The target was bis(5'-nucleosyl)-tetraphosphatase (symmetrical) from Clostridia.

Target sequence: MLSYEDLKKEMKQRLTPYRYTHTLGVVDTAEQLAKAYGGDIDKARTAALLHDCAKTMGTEELLSKARENDVKIDEVSYHQKELLHGPVGRIIARDKLGIEDSEILDAIEFHTTGRVGMTKLEKIIYIADYIEPSRNYPGVEELRNLAFQDLDKALLQSLNNTIQFVIKKNGFIHLNSIKARNDLLKNTYTNQ

Starting minibinder: MTEEELEKEFKKAFDDYKNGKISFDEFLKFIRNSDDKDFLIYYFAKNYPDGQEDYFALIIFFR

This is the structural model for those sequences.
């Protein structure tokens, strides 16, 4: 089984320098969130390190890899093939990087869209990708503060913002993101 | 393609987008088809502080 340091060397070779710097930011943020919420820090490190492992694959390569592994390519993913780096990243992490832990693999797969019933690890990786230190879009500091106070509210705000911007730019909304958003909203009602 | 060449192409594509010569979707296709999307997104974040709403859109579409 590859050590964390061996996996880190692999990601440095696979990713562009800019994506690798982002990835290290996600690792640092995911560790801090895992500490704050009593999560598994080692799983958070590993899932964060590997979350973009398919990111440098071109769209034809992503499609080919998805088809070889019976990954369903939903209608939204046909129109926005970048989303495939989630499920194809799961395959790469399992088959080439030796990851057997399904929690880590699920966090890689669903980091692009979310899903109904996100685990704590999946929530941590999703939000860490948006708030890691290199992000400087308007409102990111408020989202960072919220993420450390209430993980579910930060996820809800991030999903709302993403859906609103996809609509604003006339893009395709992935159904998993809508379902994840409604699932988190339901949790907010039960906690009021 | 060198980073300097990518910078020049980005400046042109972004200027065309901001001036209405190309749509946001056409600008996304420019980024998608570039030799180094990650460099362009980094370059945009660092050098275009007034374009931060468009930067967030790039994060959404290319994460």
């Amino acid at each position: 089984m590859l050590s964390y340091e061996d996996l880190k060397k692999e990601m440095k070779q696979r990713l562009t320098p800019y994506r690798y710097t982002h990835t290290l930011g996600v690792v640092d943020t995911a560790e801090q969130l895992a500490k704050a919420y009593g999560g598994d820090i080692d799983k958070a490190r590993t899932a964060a390190l590997l979350h973009d492992c398919a990111k440098t694959m071109g769209t034809e390569e992503l499609l080919s890899k998805a088809r070889e592994n019976d990954v369903k390519i939903d209608e939204v993913s046909y129109h926005q093939k970048e989303l495939l780096h989630g499920p194809v990243g799961r395959i790469i992490a399992r088959d080439k990087l030796g990851i057997e832990d399904s929690e880590i693999l699920d966090a890689i797969e669903f980091h692009t869209t979310g899903r109904v019933g996100m685990t704590k690890l999946e929530k941590i990786i999703y939000i860490a990708d948006y708030i890691e230190p290199s992000r400087n879009y308007p409102g990111v500091e408020e989202l960072r503060n919220l993420a450390f106070q209430d993980l579910d509210k930060a996820l809800l705000q991030s999903l709302n913002n993403t859906i609103q911007f996809v609509i604003k730019k006339n893009g395709f909304i992935h159904l998993n993101s809508i379902k994840a958003r409604n699932d988190l909203l339901k949790n907010t009602y039960t906690n009021q | 393609m060198t980073e300097e060449e990518l910078e020049k192409e980005f400046k042109k594509a972004f200027d065309d987008y901001k001036n209405g010569k190309i749509s946001f979707d056409e600008f996304l296709k420019f980024i998608r088809n570039s030799d180094d999307k990650d460099f362009l997104i980094y370059y945009f974040a660092k050098n275009y502080p007034d374009g931060q709403e468009d930067y967030f859109a790039l994060i959404i579409f290319f994460r």

All structures and binding effects described here were computed, not measured in a laboratory.

## Step 1: Y17D+I59W

Binder Y17 hydrogen-bonded to target K169, and I59, in binder helix 4, lay against target R135 and Y137. After Y17D+I59W, the binder showed a large loss in predicted affinity, so the starting sequence remained the working design. D17 found no steady partner, and W59 traded target Y137 for Y130. Aspartate may have been too short or tryptophan too bulky, but their effects could not be separated.

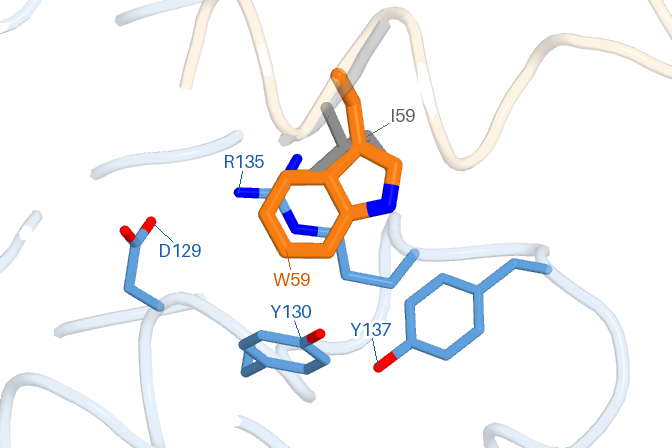
I59W, with the old side chain in gray, the new one in orange, and target D129, Y130, R135 and Y137 in blue. Only one of the repeated predictions is pictured each time, with dashes for its possible hydrogen bonds; a bond that most other predictions lack is treated as absent in the text.

## Step 2: Q52K+I59F

In binder helix 4, Q52 touched target P138, and I59 touched target R135 and Y137. Our model estimated that Q52K+I59F boosted binding, and this became the working design. K52 stayed against target P138, while F59 kept both partners and added target Y130. A phenyl ring plausibly suited this tyrosine-lined patch, although K52 may also have contributed.

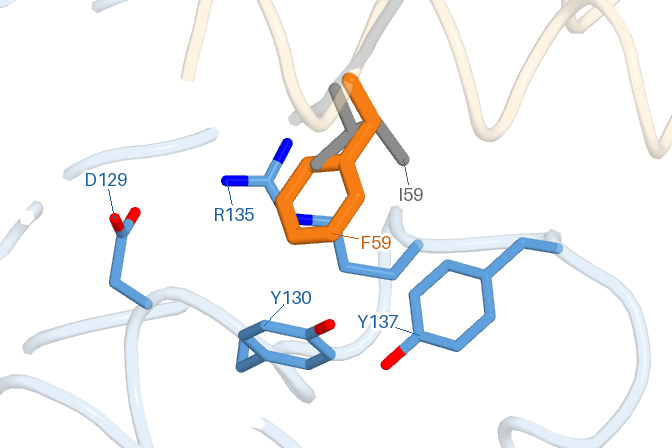
I59F beside target D129, Y130, R135 and Y137.

## Step 3: F62L

F62, at the end of binder helix 4, rested on target E82 and hydrogen-bonded through its backbone to target K55. In predicted binding, F62L made the binder superior to the working design, and it was carried forward. L62 kept the backbone bond without touching target E82, and the backbone of binder I60 gained a bond to target Q80. The smaller side chain may have let the helix end settle more comfortably.

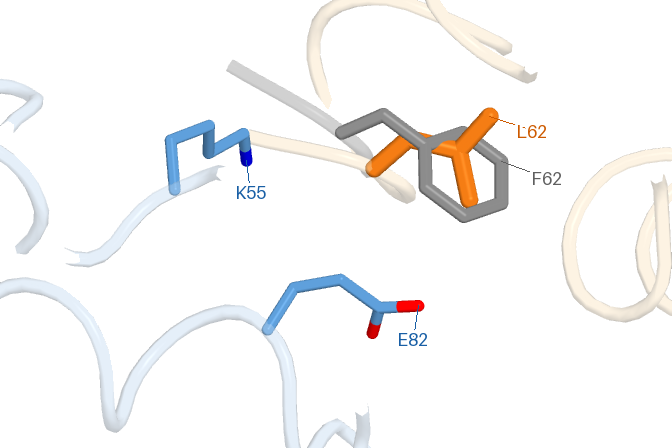
F62L near target K55 and E82.

## Step 4: Y55Q+F59H

Binder Y55 covered target loop residues R135, N136 and Y137, while F59 met target Y130, R135 and Y137. In the Y55Q+F59H variant, the modelled hold on the target was weaker, and the swaps were dropped. Q55 only grazed target N136. H59 hydrogen-bonded to target R135 but left both tyrosines, suggesting that a polar bond did not repay the lost aromatic packing.

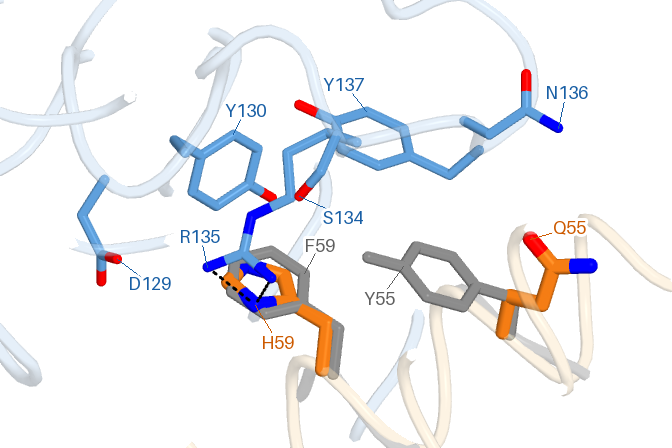
Y55Q+F59H with target Y130, R135, N136 and Y137.

## Step 5: E3K+F24K

E3, in binder helix 1, hydrogen-bonded to target Y18, and F24, in helix 2, leaned on target K169. The computed effect of E3K+F24K was strongly unfavorable for binding, so the working design stood. K3 had no lasting contact, while K24 remained against target K169. Placing like charges together was a plausible cost, possibly compounded by the lost hydrogen bond.

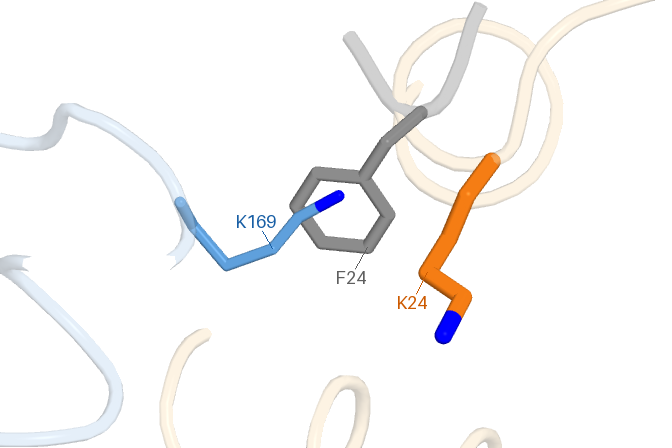
F24K next to target K169.

## Step 6: D38A+L62I

D38, in binder helix 3, formed a hydrogen bond to target T16 and a salt bridge with target R19. The backbone of binder L62 bonded to target K55. The binder bearing D38A+L62I was predicted to stick far worse than the working design and was set aside. A38 touched target Y18 and R19 without either polar link, whereas I62 kept its backbone bond. That pointed toward the missing carboxylate, though a beta-branched isoleucine could also have strained the helix.

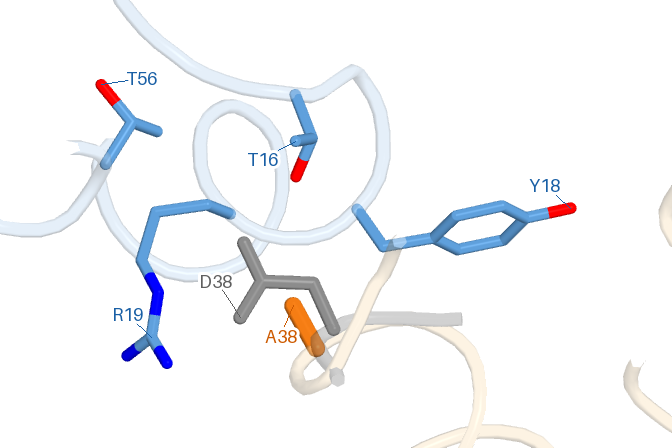
D38A among target T16, Y18 and R19.

## Step 7: A45L+R63I

A45, in binder helix 3, only brushed target N136. The binder's terminal R63 formed a salt bridge with target D129, hydrogen-bonded to target Y126 and the backbones of H111 and T112, and lay along target Y130. After A45L+R63I, predicted affinity fell sharply, and neither swap was kept. L45 hardly reached target Y18, and I63 retained only a backbone bond to target K55. The likeliest cause was the loss of arginine's reach and charge.

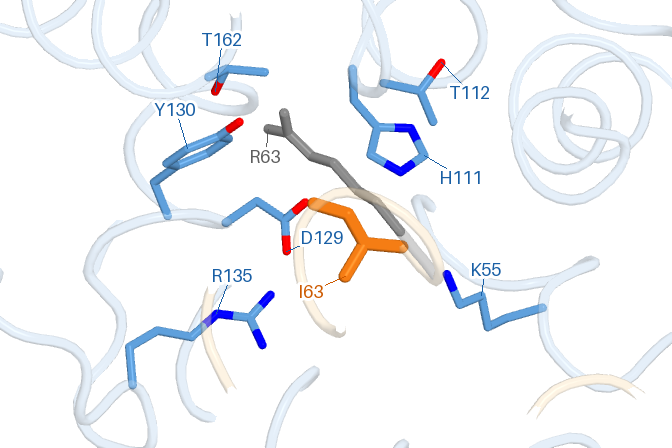
R63I with target K55, H111, T112, D129 and Y130.

## Step 8: D38W+I60D

Binder D38 engaged target T16 and R19, while I60 touched target T162 and bonded through its backbone to target Q80. Our model estimated that D38W+I60D greatly diminished binding, leaving the working design unchanged. The variant could not be placed reliably, so no new contacts could be read. Removing a salt bridge and putting a charge at a hydrophobic position were both plausible causes.

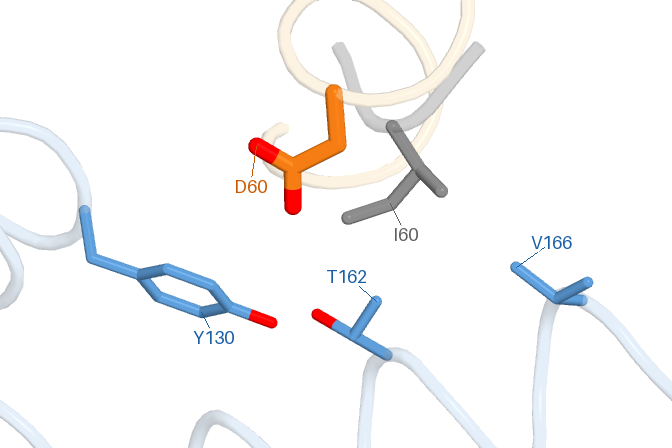
I60D, with the variant laid onto the earlier design's pose, near target Y130, T162 and V166.

## Step 9: D38Y+F59Y

Binder D38 paired with target T16 and R19, and F59 sat among target Y130, R135 and Y137. In modelled binding, D38Y+F59Y was far inferior to the working design and was discarded. Y38 lay against target R19 and K55 without aspartate's polar bonds, Y59 lost target Y137, and binder R63 lost target Y126 and Y130. Ring contacts apparently could not replace the acid, though the added hydroxyl at position 59 may have hurt too.

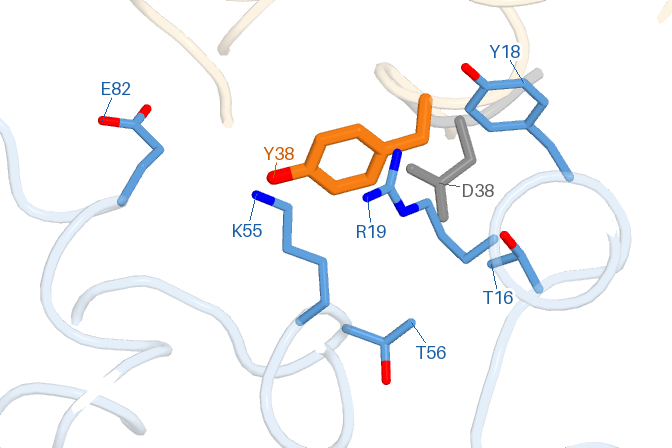
D38Y near target T16, Y18, R19 and K55.

## Step 10: I60V+L62F

Binder I60 touched target T162, and the backbones of I60 and L62 bonded to target Q80 and K55, respectively. In the I60V+L62F variant, the predicted hold was weaker, so the working design stayed. V60 shifted to target F165 and F62 regained target E82, but binder positions 60 and 61 lost their backbone bonds to target Q80. This fitted the earlier preference for leucine at position 62, without excluding a role for valine.

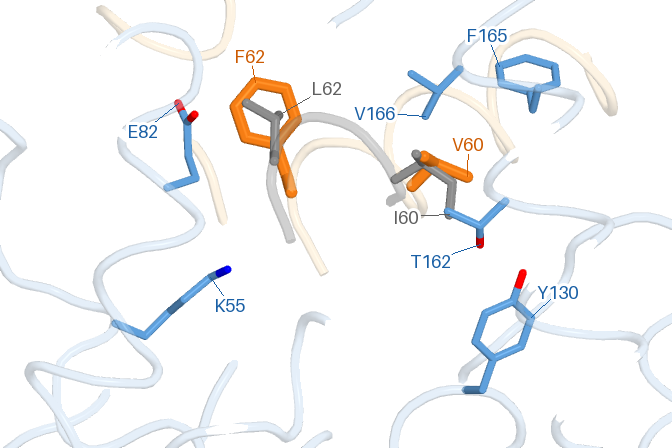
I60V+L62F with target K55, E82, T162 and F165.

## Step 11: Y55Q+I60V

Binder Y55 spanned target R135 through Y137, and I60 contacted target Q80 and T162. The computed effect of Y55Q+I60V was roughly neutral, and the pair was not adopted. Q55 merely skimmed target N136, and V60 kept only the backbone bond to target Q80. The thinner contacts did not explain the tie, which hinted that F59H had been the costlier swap in step 4.

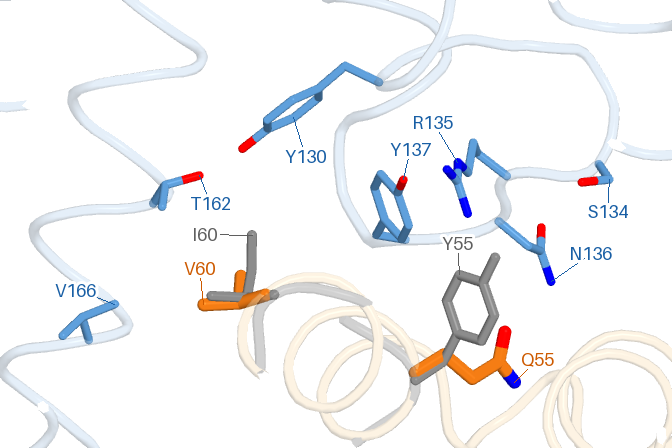
Y55Q+I60V with target R135, N136, Y137 and T162.

## Step 12: Y42R+E53Q

Y42, in binder helix 3, rested on target Y18. E53, in helix 4, touched target F165 and formed a salt bridge with target K168. The binder bearing Y42R+E53Q was expected to stick less well than the working design and was dropped. R42 still met target Y18, while Q53 touched only target P138. The lost charge pair, the lost aromatic ring or both may have been responsible.

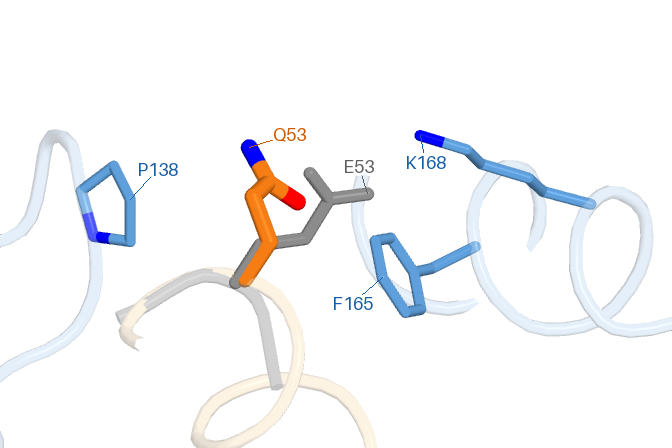
E53Q near target P138, F165 and K168.

## Step 13: E3I+I60L

Binder E3 hydrogen-bonded to target Y18, and I60 met target Q80 and T162. After E3I+I60L, predicted affinity was about level with the working design, which was retained. I3 made no stable contact, while L60 kept both partners and added target F165. Either both swaps were mild or their effects offset each other.

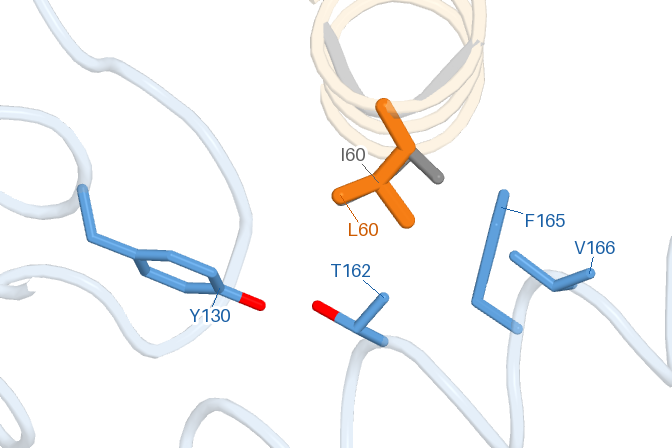
I60L beside target Y130, T162, F165 and V166.

## Step 14: F56M+I60V

In binder helix 4, F56 nestled among target Y130, Y137, N161 and F165, and I60 contacted target Q80 and T162. Our model estimated that F56M+I60V improved binding, making it the working design. M56 kept the same partners, V60 exchanged the bond to target Q80 for contact with F165, and binder A57 moved from target F165 to K169. Flexible methionine may have fitted the aromatic pocket better. Earlier pairs containing I60V had brought no gain, but neither swap was tried alone.

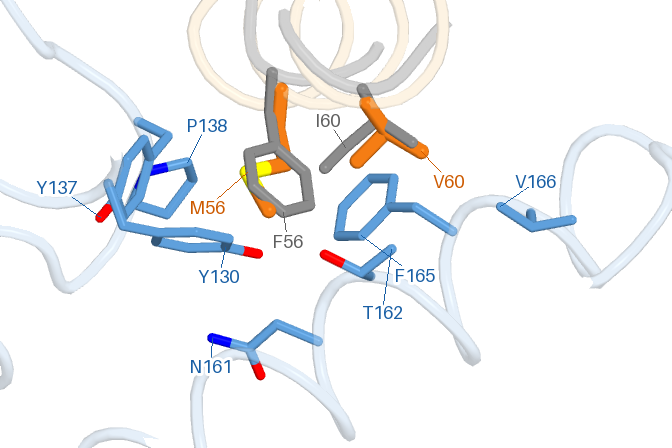
F56M+I60V with target Y130, Y137, N161, T162 and F165.

## Step 15: F24I+Y42R

Binder F24 lay against target K169, and Y42 against target Y18. In predicted binding, F24I+Y42R left the binder far inferior to the working design and was not kept. I24 had no steady contact, and binder Y17 and A57 also lost target K169, while R42 stayed on target Y18. The ring at position 24 may have organized the contacts around that lysine, though Y42R had also appeared in an earlier loss.

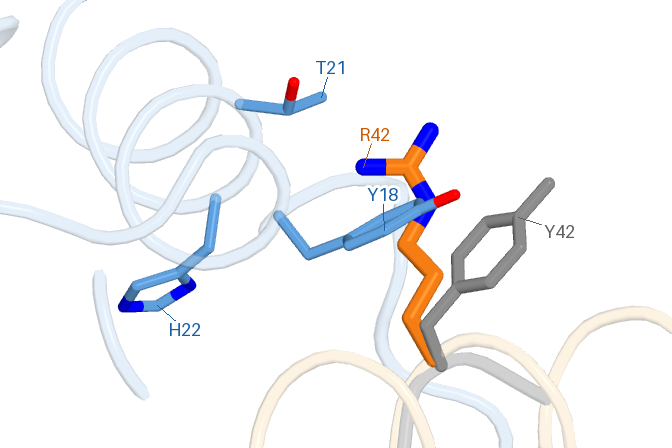
Y42R near target Y18, T21 and H22.

## Step 16: Y42H+F59P

Binder Y42 touched target Y18, and F59 touched target Y130, R135 and Y137. In the Y42H+F59P variant, the computed hold was far weaker, and the working design stood. No trustworthy placement emerged, so contacts offered no explanation. Proline lacks a backbone amide hydrogen and probably disrupted helix 4, while the effect of histidine remained unknown.

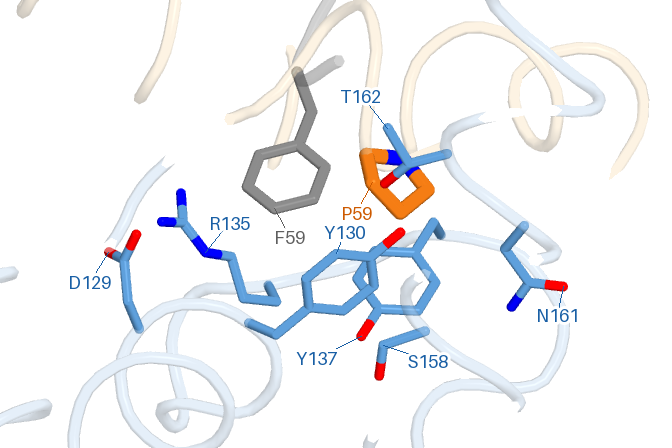
F59P, with the variant laid onto the earlier design's pose, near target Y130, R135 and Y137.

## Final design

The best design came from step 14 and carried Q52K+F56M+F62L together with I59F+I60V. It was predicted to bind far better than the start, with a confidently modelled interface.

Final sequence: MTEEELEKEFKKAFDDYKNGKISFDEFLKFIRNSDDKDFLIYYFAKNYPDGKEDYMALFVFLR

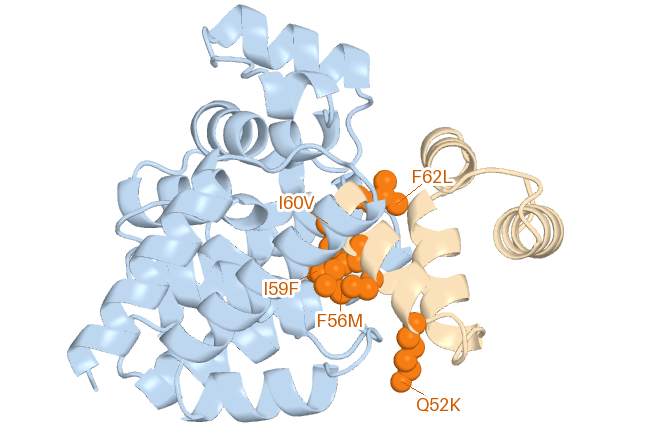
The whole final complex, with the target in pale blue, the binder in pale orange and the side chains that differ from the start as orange spheres.

## What the predictions favored

Binder helix 4 and the terminal residue carried most of the interface. The predictions favored F59 against target Y130, R135 and Y137, and M56 in the neighboring aromatic pocket, although each arrived with a second swap. Position 60 accommodated isoleucine, leucine or valine. Leucine over phenylalanine at position 62 was the only preference shown in isolation. The backbones of binder residues 61 to 63 bonded to target Q80 or K55.

The favored designs also kept complementary charges: binder R63 with target D129, binder D38 with target R19, and binder E53 with target K168. They retained aromatic binder residues too, with Y17 and F24 at target K169, and F39 and Y42 at target Y18. Binder E3 and Y55 appeared more replaceable.

Judging from paired swaps, the changes to avoid in the binder were removing those charges or the rings at 17, 24 and 42, placing lysine beside target K169, putting an acid at 60, and using tryptophan, histidine, tyrosine or proline at 59.